Designing a minibinder for an ArsR family regulatory protein

The target is a bacterial regulatory protein of the ArsR family, from Pseudomonadota.

Target sequence: MISAYRSDIPPEWLHLSHVFAALGDEERQRILLLFEPGAPLNASDIARASTLSRTTVSHHLKLLCDAGILERSRHGREIHFRLCAAALIGHLKSVIDYLEDHR

Starting minibinder sequence: SESEKQDLRDIFSFFDAAFEVQKKSLSPAEIYFELAKELKKLGKKAKNEELKSIFYSAADRLFEIGKRYEEENS

All structures and binding outcomes here are computed predictions, and none has been checked by experiment.

What happens when I54E is made in the binder's third helix? The mutation is predicted to impair binding. I54 rests against target L92 and K93, and with glutamate there the binder has no reliable modelled position. Although the lysine might seem to invite an acid, a charge beside the leucine probably costs more than it returns. The starting design remains the current lead.

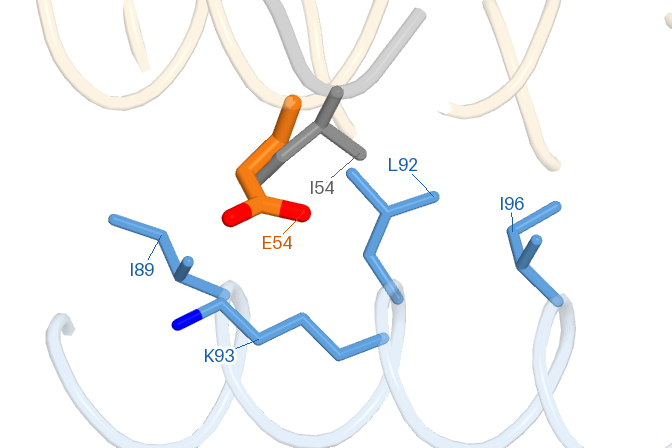
I54E beside target I89, L92, K93 and I96, with the old side chain in gray, the new one in orange and target residues in blue. Dashes in these pictures mark polar contacts in a single prediction; the description keeps to bonds found in a majority of the models.

How does F12L, in the binder's first helix, compare with the current lead? Predicted affinity falls. F12 lies against target Q29, L32 and L33, whereas the leucine variant cannot be placed with confidence. Leucine is hydrophobic too, but may be too small to cover the same surface as the ring, so F12 stays.

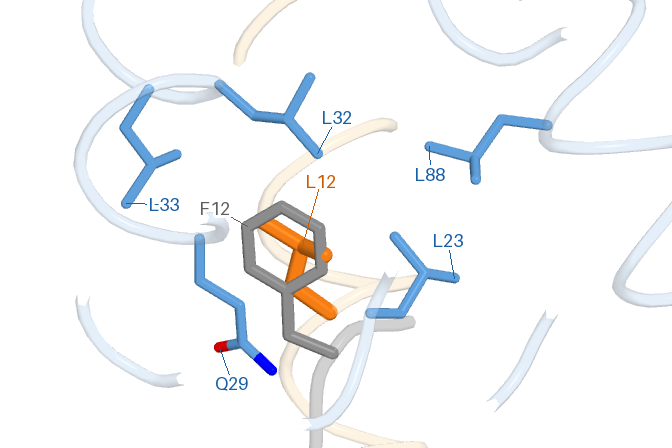
F12L with target L23, Q29, L32, L33 and L88.

What does E50D do in the binder's third helix? The predicted effect is negative. E50 forms a salt bridge with target K93, and with aspartate the modelled complex becomes uncertain. The charge is unchanged, which suggests that the shorter reach, or aspartate's poorer fit to a helix, is responsible. Glutamate is retained.

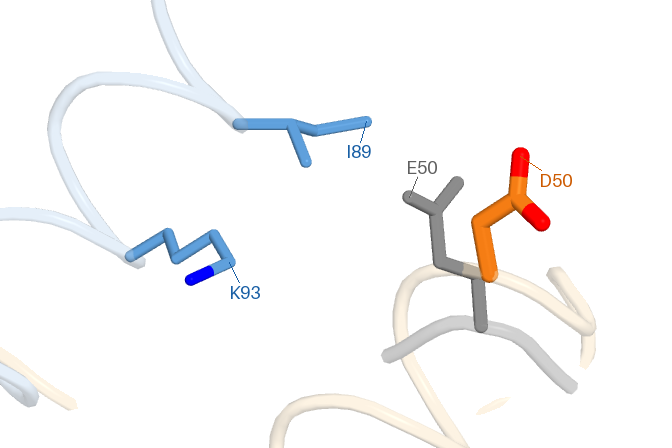
E50D near target I89 and K93.

How does the binder's first helix respond to F14Y? This change is computed to be unfavorable. F14 sits on target L92 and V95, and no dependable arrangement emerges for tyrosine. Its added hydroxyl probably lacks room or a hydrogen-bond partner among these nonpolar side chains. The variant is set aside.

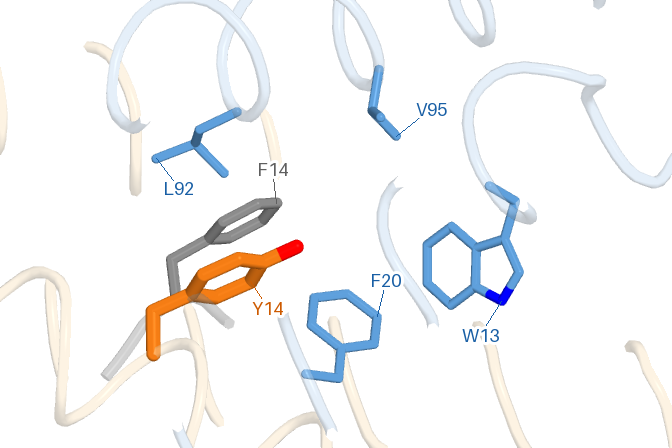
F14Y among target W13, F20, L92 and V95.

What follows from A18V, one turn further along that helix? It is predicted to improve binding. Both alanine and valine touch target F20, but in the variant binder F14 also reaches target I96 and binder L35 reaches target L99. The extra nonpolar bulk may fill spare room and settle the neighboring side chains more closely. This variant becomes the current lead.

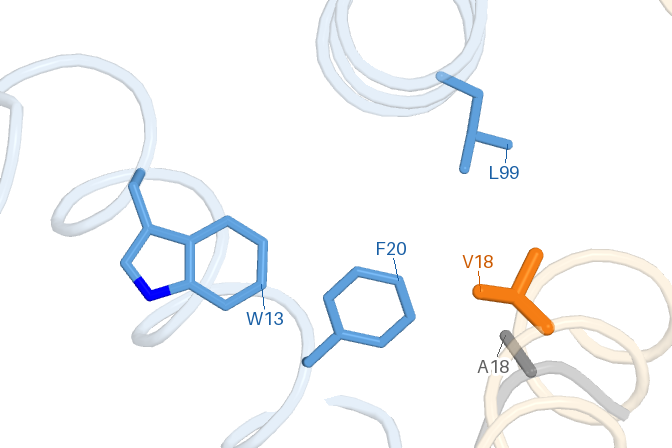
A18V with target W13, F20 and L99.

What is the effect of R68E and Y69H together, near the end of the binder's third helix? Predicted affinity rises sharply. R68 had no lasting contact, and Y69 only grazed target H102 and R103. Now E68 forms a salt bridge with target R103, H69 hydrogen-bonds to that residue's backbone, and binder Y32 leans against it. The pair seems to suit the target's C-terminal arginine, though this comparison cannot divide the credit. Both mutations are carried forward.

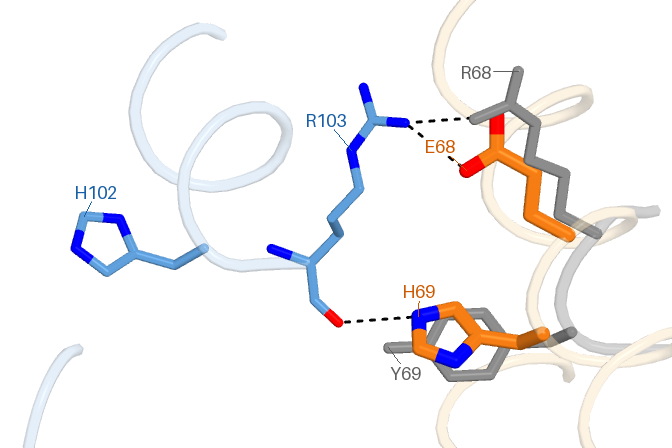
R68E and Y69H beside target H102 and R103.

How does the current lead fare with K5R in its first helix and L62A in its third? The pair is predicted to impair binding severely. R5 keeps the lysine's salt bridge with target E36 but loses its hydrogen bond to the backbone of target L33, while A62 gives up the leucine's contact with target L99. Some packing is gained elsewhere, but binder F14 and F15 lose contact with target I96 and V95, respectively, and binder Y32 loses a hydrogen bond to the target L99 backbone. Either mutation could be responsible, and neither is kept.

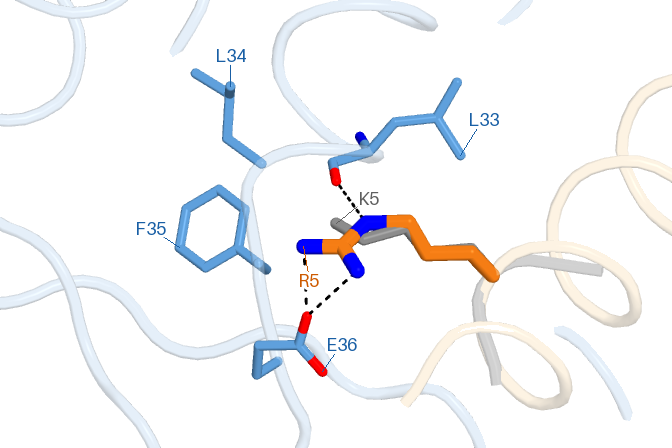
K5R next to target L33, L34, F35 and E36.

What comes of combining F12K and F19M in the binder's first helix? The predicted effect is strongly negative. In the current lead, F12 meets target L23, Q29, L32 and L33, and F19 meets target F20 and G24. The variant has no trustworthy placement. A charge among leucines is a likely problem, but the loss of the ring at 19 may contribute as well, and both changes are dropped.

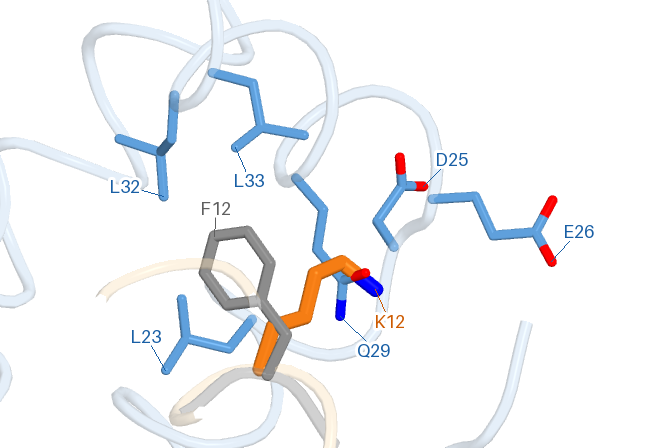
F12K, with the variant laid onto the earlier design's pose, near target L23, Q29, L32 and L33.

What about F12Y on its own? It is computed to be highly unfavorable. The phenylalanine's contacts with target L23, Q29, L32 and L33 give way to an unresolved binding arrangement. Tyrosine preserves the ring, so its hydroxyl probably crowds the site or is buried without a partner. Together with F12L, this suggests a site sensitive to both shape and polarity, and F12 is left in place.

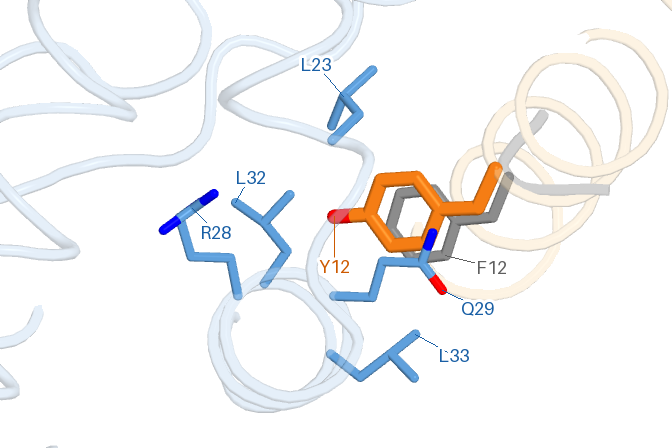
F12Y, with the variant superimposed on the earlier design's pose, near target L23, R28, Q29, L32 and L33.

How does Y32L, in the binder's second helix, turn out? Predicted affinity falls steeply. Y32 hydrogen-bonds to the backbone of target L99 and lies against target L99 and R103, whereas leucine makes no persistent contact. Here a hydroxyl has a partner, and the shorter leucine apparently replaces neither that bond nor the ring's packing. The current lead keeps its tyrosine.

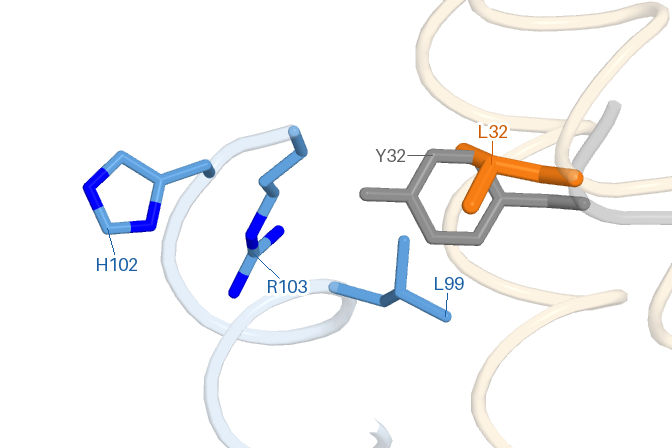
Y32L facing target L99, H102 and R103.

What happens with I11W in the binder's first helix and I65Q in its third? Together they are predicted to impair binding substantially. I11 only brushes target L88, I89 and L92, while W11 presses against target L92, K93 and I96. Q65 still touches target E100 and adds a hydrogen bond to its backbone, but loses the isoleucine's contact with target R103. Despite other gains at the target's C-terminus, binder E4, L8 and F14 part from target P37, L83 and L92, respectively. The bulky tryptophan may displace the first helix, but its effect is not isolated, and the pair is rejected.

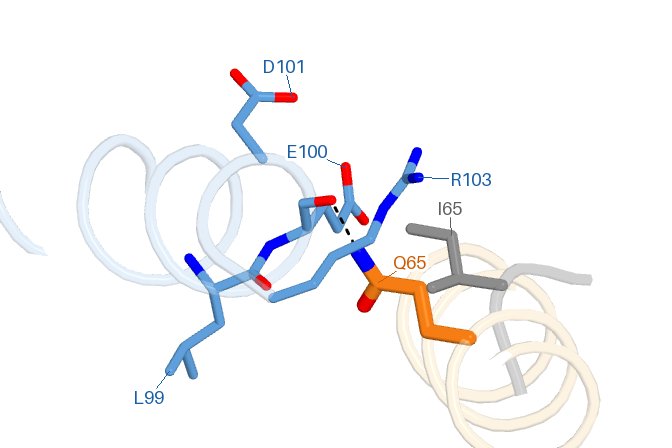
I65Q with target L99, E100, D101 and R103.

What does L8F do in the binder's first helix? The predicted effect is large and negative. L8 touches target L33 and L83, whereas phenylalanine keeps L83, leaves L33 and meets target A85 and L88. The ring seems to settle in a different spot, where its new contacts do not make up for the leucine's fit. L8 is retained.

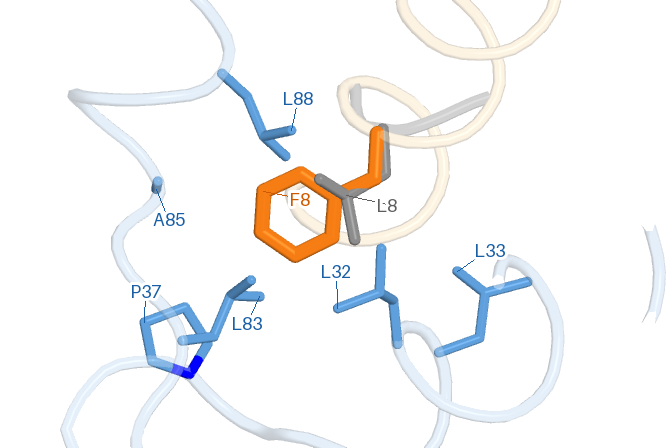
L8F among target L32, L33, P37, L83, A85 and L88.

How does E4H, near the binder's N-terminus, affect the design? It is computed to be favorable. E4 rests on target P37 but holds its negative charge close to target E36. Histidine keeps the proline contact, removes the like-charge pairing and hydrogen-bonds to the backbone of target F35. Binder I11 and V18 also gain packing on target L92 and V95, respectively. These gains apparently outweigh binder K5 losing its hydrogen bond and salt bridge, and binder F15 leaving target V95. The variant takes over as the current lead.

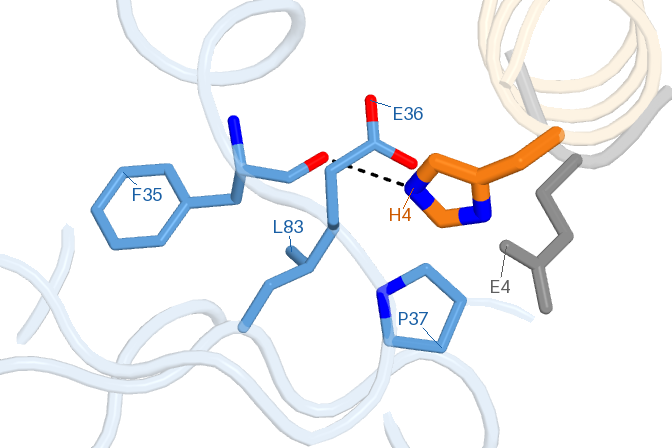
E4H beside target F35, E36, P37 and L83.

What is the result of F14E in the binder's first helix? Predicted affinity falls a long way. F14 now covers target L92, V95 and I96, and with glutamate the binder finds no well-defined position. As with tyrosine, a polar group seems ill suited to this patch, and glutamate sacrifices the ring as well. It is not adopted.

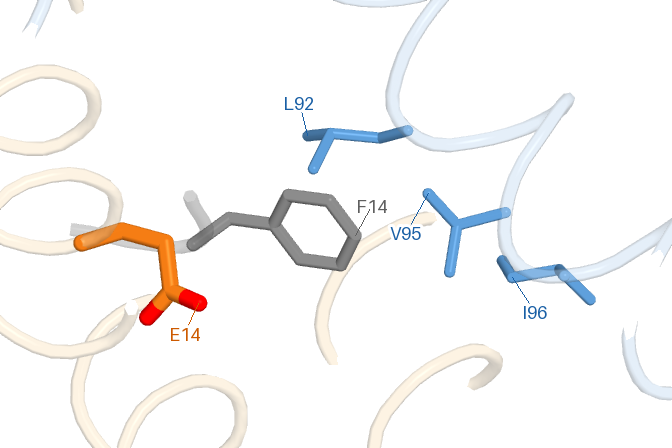
F14E against target L92, V95 and I96.

How does F12I compare with the current lead? It is predicted to impair binding. Isoleucine holds on to target Q29 and L33 but loses the ring's contacts with target L23 and L32. Binder L8 picks up target L32, and binder R9 replaces K5 against target L33, without making up the difference. As with leucine, a smaller aliphatic side chain seems unable to span the site, so phenylalanine stays.

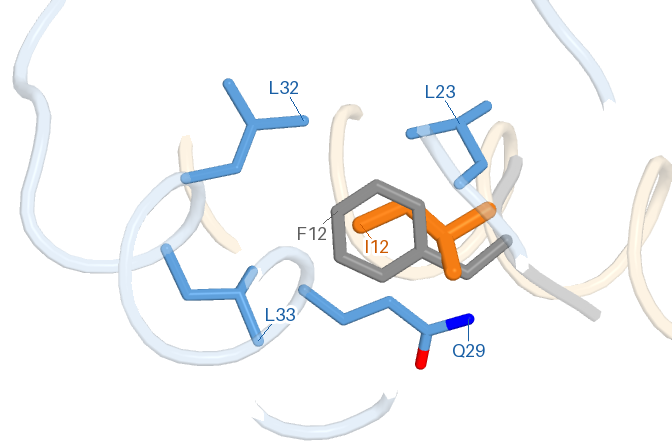
F12I with target L23, Q29, L32 and L33.

What follows when F14M in the binder's first helix is paired with F55L in its third? The combination is computed to be very unfavorable. Both phenylalanines touch target L92, with F14 extending to target V95 and I96, and without them the modelled complex is unreliable. The replacements are still hydrophobic, which suggests that ring size or shape matters at one or both positions. Neither is carried forward.

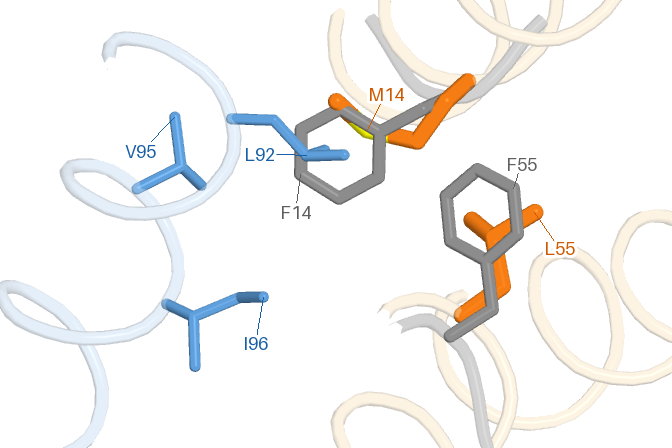
F14M and F55L around target L92, V95 and I96.

What does E68A do in the binder's third helix? Predicted affinity is essentially unchanged. The salt bridge with target R103 disappears, and alanine makes no regular contact in its place. The earlier gain from R68E and Y69H may therefore owe more to H69, or to removing an arginine near the target's own, than to this bridge. The current lead stays as it is, with E68.

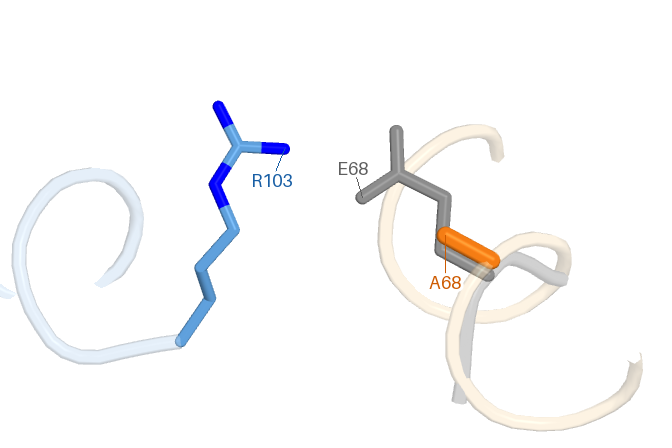
E68A near target R103.

How does the binder's first helix take R9I? The predicted effect is about neutral. R9 hardly reaches target L33, while isoleucine packs against it. The added contact brings no computed benefit, perhaps because it lies at the edge of the interface, and R9 is kept.

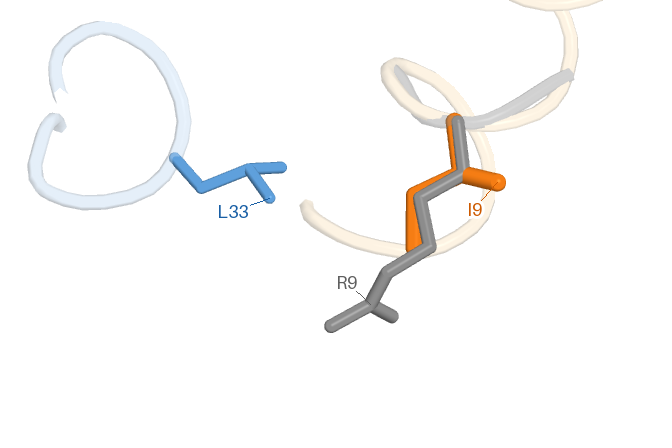
R9I beside target L33.

What happens when H4E and H69F are made at opposite ends of the binder? Predicted affinity falls markedly. E4 still touches target P37, but loses the hydrogen bond to the target F35 backbone and again sits near the like charge of target E36. Binder K5 regains its polar contacts, while binder I11 and V18 lose their added packing. F69 lies against target R103 but cannot make the histidine's hydrogen bond. Undoing E4H probably explains part of the decline, and its size hints that H69F contributes too. Both histidines stay.

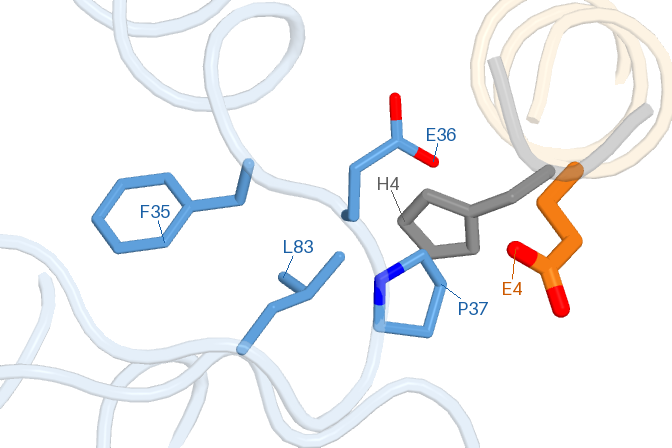
H4E with target F35, E36, P37 and L83.

The best design overall carries E4H, A18V, R68E and Y69H. It is predicted to bind far better than the starting design, and its interface is modelled with confidence.

Final minibinder sequence: SESHKQDLRDIFSFFDAVFEVQKKSLSPAEIYFELAKELKKLGKKAKNEELKSIFYSAADRLFEIGKEHEEENS

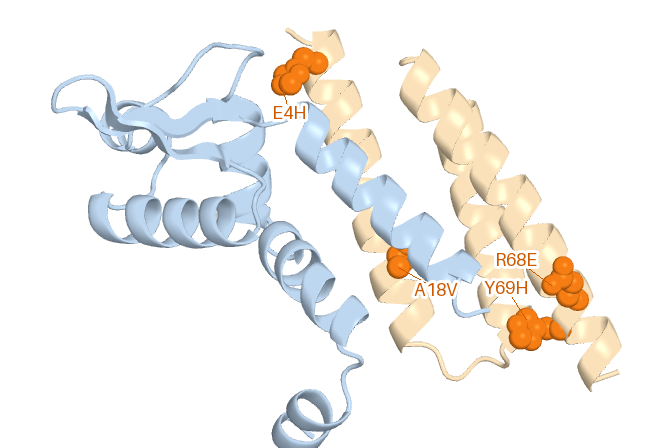
The whole final complex, with the target in pale blue, the binder in pale orange and the side chains that differ from the start as orange spheres.

What does this target want from a binder? The predictions favor a closely fitted hydrophobic core, with phenylalanine at binder position 12 against target L23, Q29, L32 and L33, and at 14 against target L92, V95 and I96. Leucine is preferred to phenylalanine at binder position 8, valine to alanine at 18, and isoleucine to glutamate at 54. Binder F15, F55 and L62 also belong to this core, although none was changed alone.

Around the core, the predictions favor side chains that hydrogen-bond to the target's backbone: binder H4 to target F35, binder Y32 to target L99 and, less certainly, binder H69 to target R103. Glutamate is preferred to aspartate at binder position 50, though in the final model it rests on target I89 instead of bridging to K93. Binder positions 9 and 68 each tolerate the alternative tried, so an extra contact or salt bridge need not raise predicted affinity.

The predictions argue against placing an acid at binder position 4 near target E36, putting charges or hydroxyls on the nonpolar patches under positions 12 and 14, and trading the rings at 12 and 32 for smaller aliphatic side chains.